The site on the restriction alleviation protein Lar from Eubacteriales posed a mixed chemical problem. Its strands exposed aromatic and aliphatic side chains beside loops bearing polar and charged groups, so a binder had to cover a greasy surface while compensating those groups for the water it displaced.

Target sequence: MKWLRNLESLSECDKVGSCPFCGSNDTGYNATKVNGDMGYVVIWCNECKKFYVISRAKITEKMKNSQDVPKGIF

Starting antibody Fv: VH: EVQLVQSGAEVKKPGSSVKVSCKASGGNFRNYQISWVRQAPGQGLEWMGAILPKFGYANYAQKFQGRVTITADESTSTAYMELSSLRSEDTAVYYCARDFFSPGDGYYWGQGTLVTVSS VL: NFMLTQPHSVSESPGKTVTISCTRSSGSIGSGYVQWYQQRPGSAPTTVIYEYNKRPSGVPDRFSGSIDSSSNSASLTISGLKTEDEADYYCQSDHEYVIVWIFGGGTKLTVL

Predicted starting complex, target first:
């Protein structure tokens, strides 16, 4: 799975990092808590519009840069 | 307490479309994934697709890609499943179900909507 | 995607214990949470186990769930079997990294 290193960086350092498909640094994520610390995470690249959804994730206190998913990513 | 209440039974002709609704109560609709599952008479459960209402993002099982559209309306806390180009094989009970993370609550299921496709 | 395989039917006497298996065809059983649903004829499914081994409120503790990495399977165990437990049982797994549900084929439990 191409997003694996981005997921690791996000969970450890609150940074998505470079898009693994196009190399752009213009990336973002949304973390949505559903119950307690559990929820879902969406990561994306604004340049190439590729994205990924993690449907069961722990949302850590380090995840402070969550954004709404931009129009056009889906 | 969450309840999922679905629209009533429908009888349809082959080639037409059906749109089933699923109204959620007692929860934060925006944050919960809603899945659609069908069950043909005497058969098992078959996942059709799901939506994240917060984003309007839906994903579909390959079998239904191109014929199914799943949408959500946050203002009414209602999810919809529309299946087009109906055939007799689409006769089934259609369920919505809520995906969630709450301890002690489990997954919630709607009561089911029978759709009968006949000439 | 992967498949989940269940026995078509199982039977056991009241008061005894039954175990229904759910074997995953590819990838690890531990990579996506497993739920178990009970369905009586003419009724919607109800959840008896979620997230491998957790019970919703109101589900008796004689229902339990487990996974076994060596056989790559999940199991639903019903002890103290009662006649009202006679139903179809489905396992279902979430795909960890995509929004997909996979169902097992279902198991008819007969209580004799």
């Amino acid at each position: 799975m191409k997003w694996l290193r981005n997921l690791e960086s996000l969970s450890e350092c609150d940074k998505v990092g470079s898009c693994p498909f196009c190399g752009s640094n213009d990336t973002g994520y949304n973390a949505t808590k559903v119950n307690g610390d559990m929820g879902y995470v969406v990561i994306w690249c604004n340049e190439c519009k590729k994205f990924y959804v993690i449907s069961r994730a722990k949302i850590t206190e380090k995840m402070k840069n969550s954004q709404d998913v931009p129009k056009g990513i889906f | 307490e969450v309840q999922l209440v679905q629209s009533g039974a429908e009888v349809k002709k082959p080639g037409s479309s059906v749109k089933v609704s699923c109204k959620a109560s007692g929860g934060n609709f925006r944050n919960y994934q809603i899945s659609w599952v069908r069950q043909a008479p005497g058969q098992g459960l078959e996942w059709m697709g799901a939506i994240l209402p917060k984003f309007g993002y839906a994903n579909y099982a390959q079998k239904f890609q191109g014929r199914v559209t799943i949408t959500a309306d946050e203002s009414t806390s209602t999810a919809y499943m529309e299946l087009s180009s109906l055939r007799s094989e689409d006769t089934a009970v259609y369920y919505c179900a809520r995906d969630f993370f709450s301890p002690g609550d489990g997954y919630y299921w709607g009561q089911g909507t029978l759709v009968t496709v006949s000439s | 995607n992967f498949m989940l395989t269940q026995p078509h039917s199982v039977s056991e006497s009241p008061g005894k214990t039954v175990t229904i298996s759910c074997t995953r065809s590819s990838g690890s059983i531990g990579s996506g949470y497993v739920q178990w649903y009970q369905q009586r004829p003419g009724s919607a499914p109800t959840t008896v186990i979620y997230e491998y081994n957790k019970r919703p409120s109101g589900v008796p503790d004689r229902f339990s769930g487990s996974i076994d990495s060596s056989s790559n399977s999940a199991s639903l165990t019903i002890s103290g079997l009662k006649t009202e437990d006679e139903a179809d049982y489905y396992c279902q797994s979430d795909h960890e990294y995509v929004i997909v549900w996979i169902f097992g084929g279902g198991t008819k439990l007969t209580v004799l």

All structures and binding effects described here were computed, and none was measured. The prefixes H: and L: mark the antibody's heavy and light chains, unprefixed residues belong to the target, and numbering is sequential along each chain. Each mutant was built from and compared with the reference, the best design up to that point.

## H:Tyr57 to Ser

Mutating H:Tyr57 to Ser in CDR-H2 decreased predicted affinity. The tyrosine had rested against Phe51, Val53 and Phe74, a hydrophobic patch that serine was probably too small and polar to cover. The mutant could not be placed reliably, so its contacts were unknown.

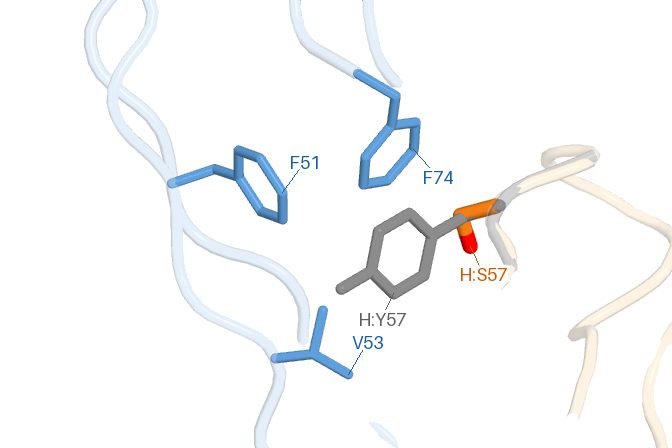
H:Tyr57 to Ser, overlaid on the reference pose near Phe51, Val53 and Phe74, with the old side chain gray, the new one orange and target residues blue. In every panel, a dashed line is a polar contact in that particular model; the description keeps to bonds found in a majority of the models.

## H:Phe55 to Asp, L:Asp94 to Glu and L:His95 to Leu

Together, these mutations left predicted affinity about the same. In CDR-H2, H:Asp55 kept contact with Tyr40 and Phe74 and hydrogen-bonded to Tyr40, but gave up Asn30, Val42 and Val69. In CDR-L3, L:Glu94 preserved the salt bridge to Arg56, while L:Leu95, like the histidine, made no lasting contact. H:Lys54 gained a hydrogen bond to Asn30 and H:Phe101 lost one to Asn35, so gains and losses may have cancelled.

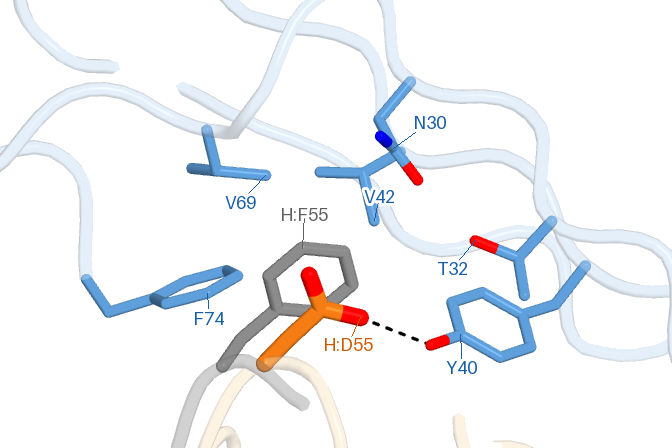
H:Phe55 to Asp, with Asn30, Tyr40, Val42, Val69 and Phe74.

## H:Ser102 to Leu

Changing H:Ser102 to Leu in CDR-H3 was expected neither to help nor to hurt. Leucine leaned on Asn35, which serine had only grazed, but hydrocarbon against a polar amide probably offered little.

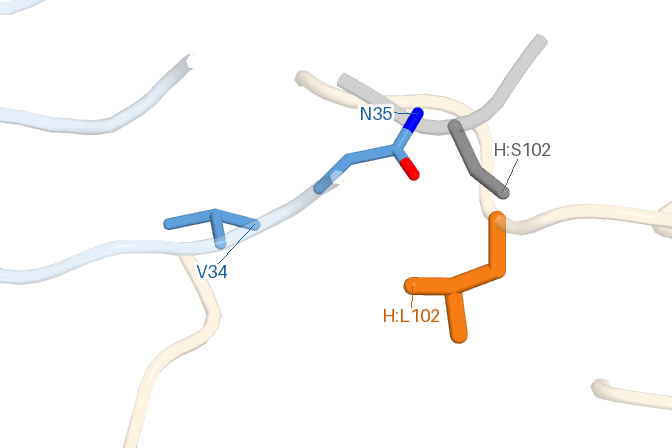
H:Ser102 to Leu, beside Val34 and Asn35.

## L:Tyr97 to Leu

Predicted affinity held steady on mutating L:Tyr97 to Leu. This CDR-L3 position still touched Met1 and Tyr52, although its backbone hydrogen bond to Tyr52 disappeared. An aliphatic side chain apparently served as well as the ring.

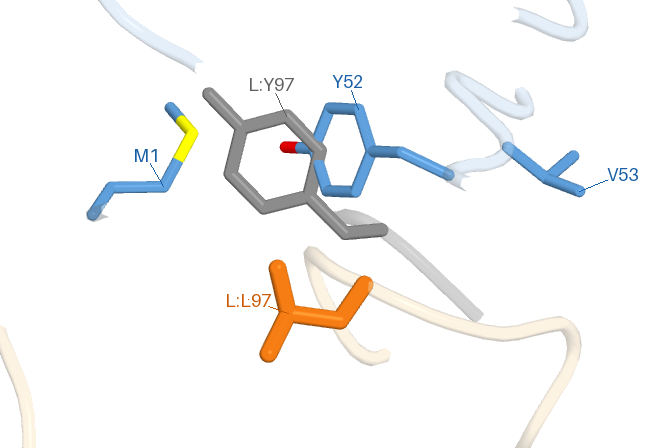
L:Tyr97 to Leu near Met1, Tyr52 and Val53, with the reference overlaid on the mutant's pose.

## H:Asn31 to Thr

In CDR-H1, H:Asn31 to Thr made little difference to predicted affinity. Contact with Thr32 gave way to glancing contacts with Val34 and Tyr40, and H:Phe101 lost touch with Gly39, suggesting some tolerance in this region.

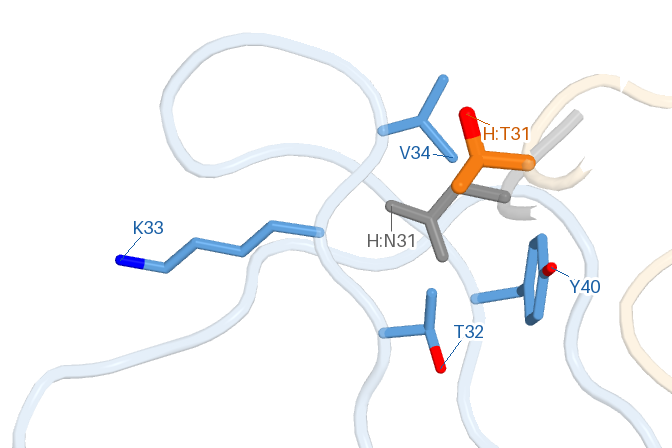
H:Asn31 to Thr, with Thr32, Lys33, Val34 and Tyr40.

## H:Pro103 to Ser

H:Pro103 to Ser was expected to be neutral. Both residues merely brushed Asn35 from CDR-H3, and a new contact between L:Val98 and Tyr52 brought no evident benefit.

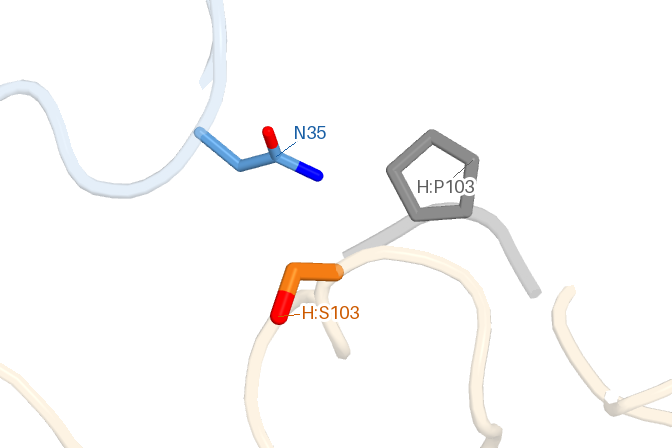
H:Pro103 to Ser beside Asn35, with the reference overlaid on the mutant's pose.

## H:Phe101 to Pro

Predicted affinity increased with H:Phe101 to Pro, and this mutant became the reference. Proline kept the backbone hydrogen bond to Asn35 but surrendered the ring's contacts with Val34, Met38, Gly39 and Arg56. Its CDR-H3 neighbor H:Phe100 took up Val34 and Gly39, and H:Gln33 gained a hydrogen bond to the Ser55 backbone.

The compact, rigid proline may have helped the loop settle around H:Phe100. The rearrangement apparently outweighed losing the H:Tyr32 contact with Val34 and the H:Asp99 salt bridge to Arg56.

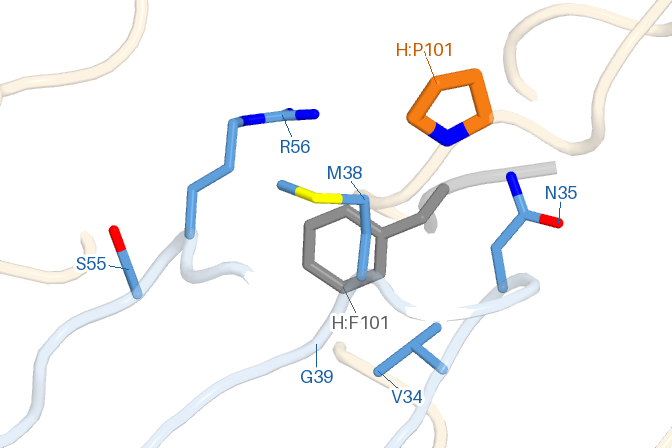
H:Phe101 to Pro, with Val34, Asn35, Met38, Gly39 and Arg56.

## H:Phe100 to Gly, H:Tyr107 to Arg and L:Ile99 to Phe

This combination was expected to hurt. H:Phe100 had contacted Val34, Met38, Gly39, Ser55 and Arg56, whereas glycine scarcely reached Val34. Also in CDR-H3, H:Arg107 replaced a hydrogen bond to Arg56 with a nearby like charge. In CDR-L3, L:Phe99 only skimmed Ser55, where isoleucine had lain against Val53 and Ser55. H:Gln33 also lost Tyr40 and Ser55. Any of the three mutations could have contributed.

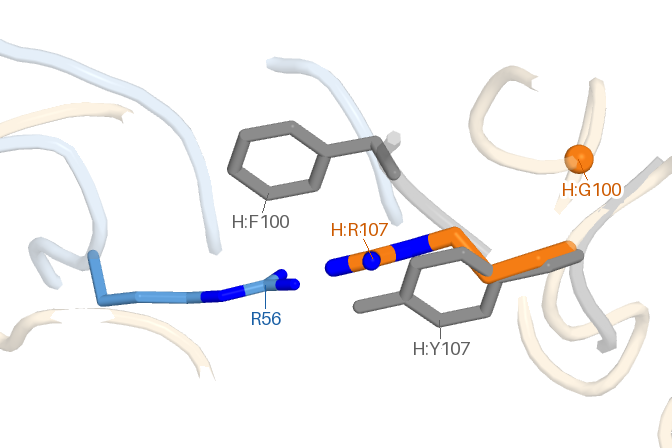
H:Phe100 to Gly and H:Tyr107 to Arg near Arg56, with the reference overlaid on the mutant's pose.

## H:Pro101 to Trp

Mutating H:Pro101 to Trp decreased predicted affinity. Tryptophan kept the backbone bond to Asn35 and added contacts with Val34, Met38, Ser55 and Arg56. However, H:Asn31 lost a hydrogen bond to the Lys33 backbone, and H:Gln33 released Tyr40 and Ser55. Like the original phenylalanine, a bulky ring here seemed to make its contacts at other residues' expense.

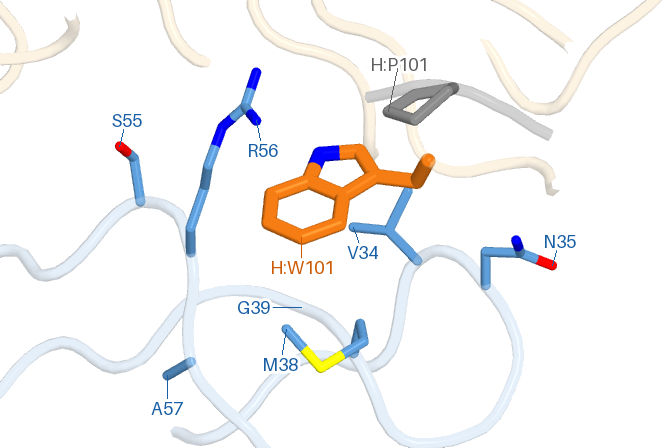
H:Pro101 to Trp, with Val34, Asn35, Met38, Ser55 and Arg56.

## H:Phe100 to Asn

H:Phe100 to Asn was expected to hurt severely. No dependable pose emerged, but a short amide presumably could not replace the ring's broad contact with Val34, Met38, Gly39, Ser55 and Arg56.

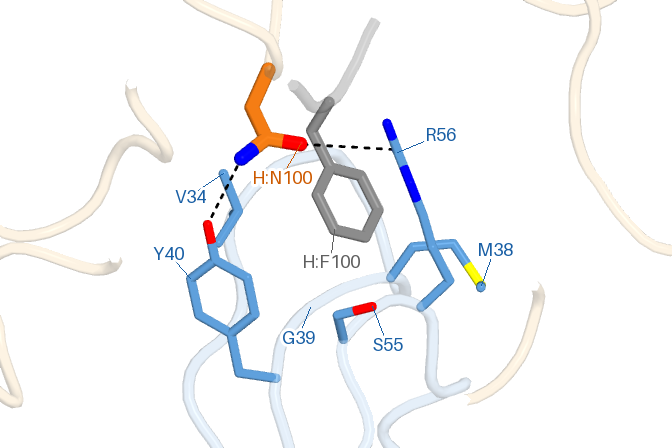
H:Phe100 to Asn, with Val34, Met38, Gly39, Ser55 and Arg56.

## L:Ile99 to Gly

Predicted affinity decreased with L:Ile99 to Gly. Removing the side chain ended its contacts with Val53 and Ser55. Although H:Tyr32 regained Val34, H:Asn31 and H:Gln33 lost their bonds to the target backbone, suggesting that bulk here also supported the heavy chain's fit.

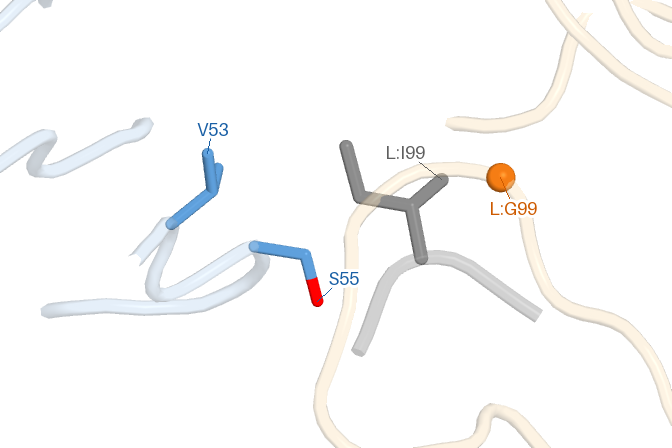
L:Ile99 to Gly, beside Val53 and Ser55.

## L:His95 to Leu

On its own, L:His95 to Leu left predicted affinity essentially unchanged. A faint contact with Ser55 became a backbone hydrogen bond and H:Tyr32 regained Val34, perhaps offset by loss of the bond between H:Asn31 and Lys33.

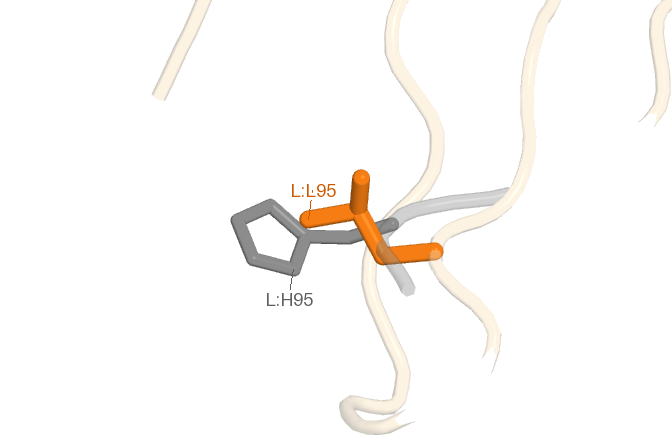
L:His95 to Leu, with no target residue near enough to draw.

## H:Phe55 to Val, L:Glu96 to Arg and L:Val98 to Met

Predicted affinity increased greatly, and all three mutations passed into the reference. H:Val55 retained Asn30, Tyr40, Val69 and Phe74, losing only Val42. L:Arg96 formed a backbone-to-backbone hydrogen bond with Ser55, where glutamate had made no stable contact. L:Val98 had only grazed Tyr52 and Ser55, but methionine lay against Phe51, Tyr52 and Val53 and paired its backbone with that of Val53. Between them, L:Tyr97 gained contact with Ile54 and lost its hydrogen bond to Tyr52.

CDR-L3 thus appeared to align along the target strand, satisfying backbone groups while covering hydrophobic side chains. The gain could not be assigned to any single mutation.

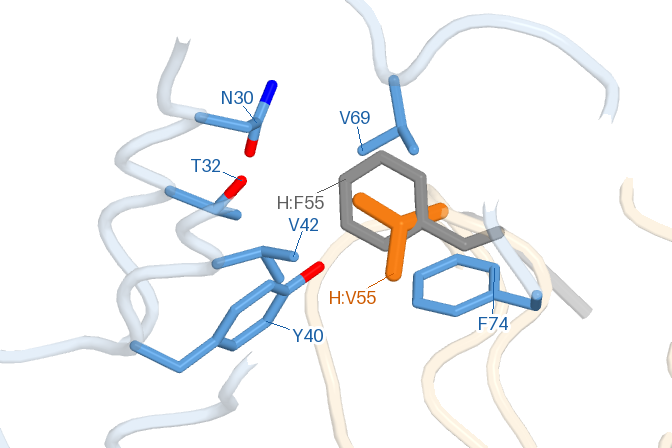
H:Phe55 to Val, with Asn30, Tyr40, Val42, Val69 and Phe74.

## H:Phe100 to Gln

With H:Phe100 to Gln, predicted affinity decreased sharply. Glutamine still touched Val34 and hydrogen-bonded to the Ser55 backbone, but lost Met38, Gly39 and Arg56. As with asparagine, a polar amide seemed a poor substitute for a broad nonpolar face.

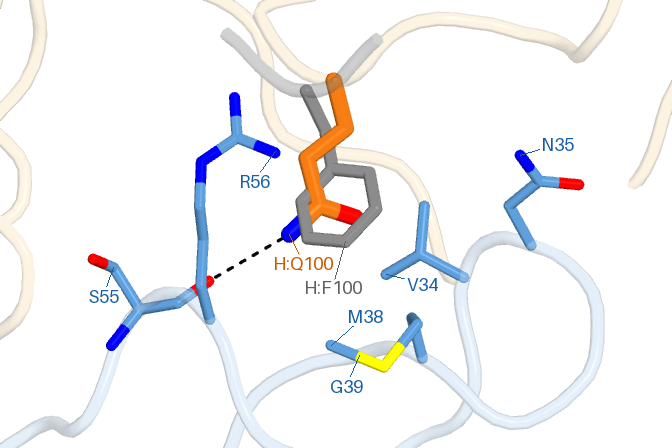
H:Phe100 to Gln, with Val34, Met38, Gly39, Ser55 and Arg56.

## H:Leu52 to Asp

In CDR-H2, H:Leu52 to Asp was expected to hurt badly. Leucine had sat against Tyr40, and burying a carboxylate beside that ring would probably be costly. The mutant's pose was too uncertain to confirm this.

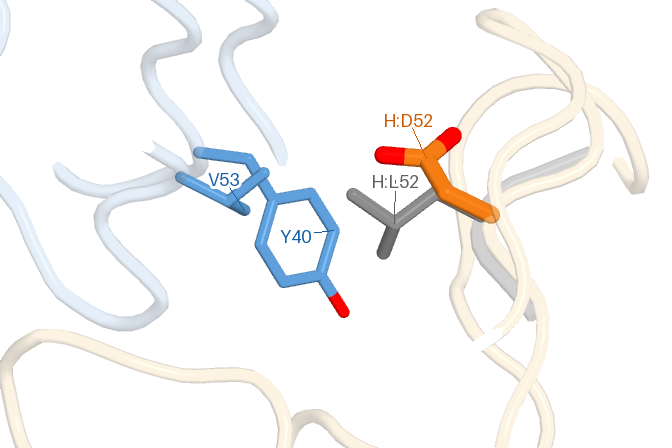
H:Leu52 to Asp, near Tyr40 and Val53.

## L:Ile99 to Leu

L:Ile99 to Leu was expected to help and was carried into the reference. Packing against Val53 and Ser55 gave way to a backbone hydrogen bond to Ser55. Moving the side-chain branch outward may have eased the backbone's approach, although the contacts did not fully explain the gain.

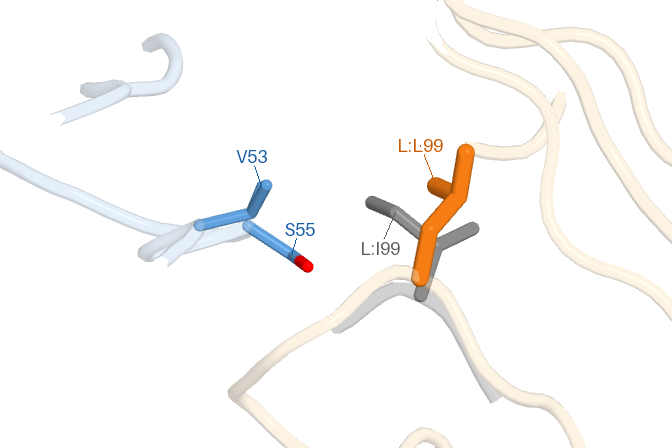
L:Ile99 to Leu, beside Val53 and Ser55.

## L:Leu99 to Asn

Predicted affinity decreased steeply with L:Leu99 to Asn. Asparagine touched and hydrogen-bonded to Ser55 in place of leucine's backbone bond, while H:Tyr32 regained Val34 and H:Pro101 regained Asn35. As with glycine, however, H:Asn31 lost Lys33 and H:Gln33 lost Tyr40 and Ser55. An aliphatic side chain here appeared to sustain the wider interface.

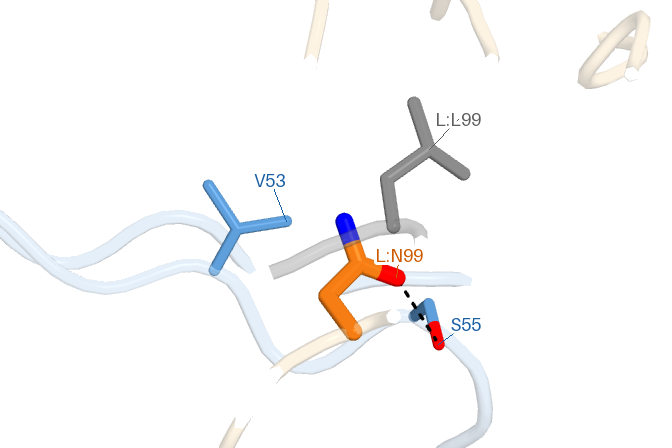
L:Leu99 to Asn, beside Val53 and Ser55.

## The best design and the target's preferences

The best design combined H:Phe55 to Val, H:Phe101 to Pro, L:Glu96 to Arg, L:Val98 to Met and L:Ile99 to Leu. Its predicted affinity was far above that of the start, and its interface was modelled with confidence.

Final sequence: VH: EVQLVQSGAEVKKPGSSVKVSCKASGGNFRNYQISWVRQAPGQGLEWMGAILPKVGYANYAQKFQGRVTITADESTSTAYMELSSLRSEDTAVYYCARDFPSPGDGYYWGQGTLVTVSS VL: NFMLTQPHSVSESPGKTVTISCTRSSGSIGSGYVQWYQQRPGSAPTTVIYEYNKRPSGVPDRFSGSIDSSSNSASLTISGLKTEDEADYYCQSDHRYMLVWIFGGGTKLTVL

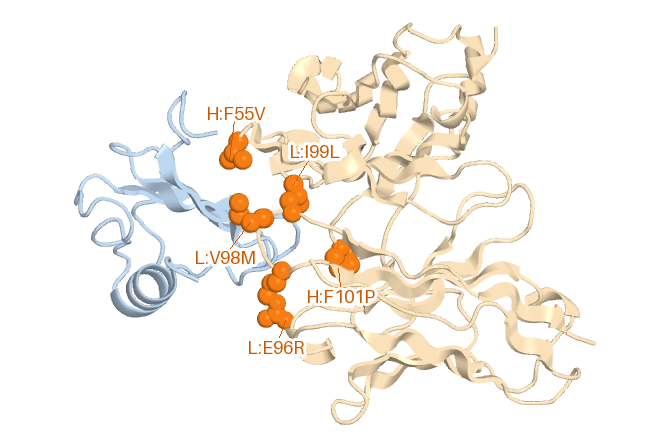
The final complex, with the target pale blue, the binder pale orange and side chains that differ from the start as orange spheres.

The predictions favored three hydrophobic anchors: H:Phe100 against Val34, Met38, Gly39 and Arg56; H:Leu52 against Tyr40; and H:Tyr57 over Phe51, Val53 and Phe74. They preferred proline to a large aromatic at H:101, and leucine at L:99. They also favored a CDR-L3 that paired its backbone with Val53 and Ser55, although L:Arg96, L:Met98 and H:Val55 were supported only as a set. In the best model, L:Asp94 and H:Tyr107 gave Arg56 polar partners, while H:Asn31 and H:Gln33 bonded to the target backbone.

The substitutions tried at H:31, H:102, H:103, L:95 and L:97 mattered little. The predictions argued against small or polar replacements at the anchors or L:99, even ones that added a hydrogen bond, and against bulk that gained local contacts while disturbing those nearby.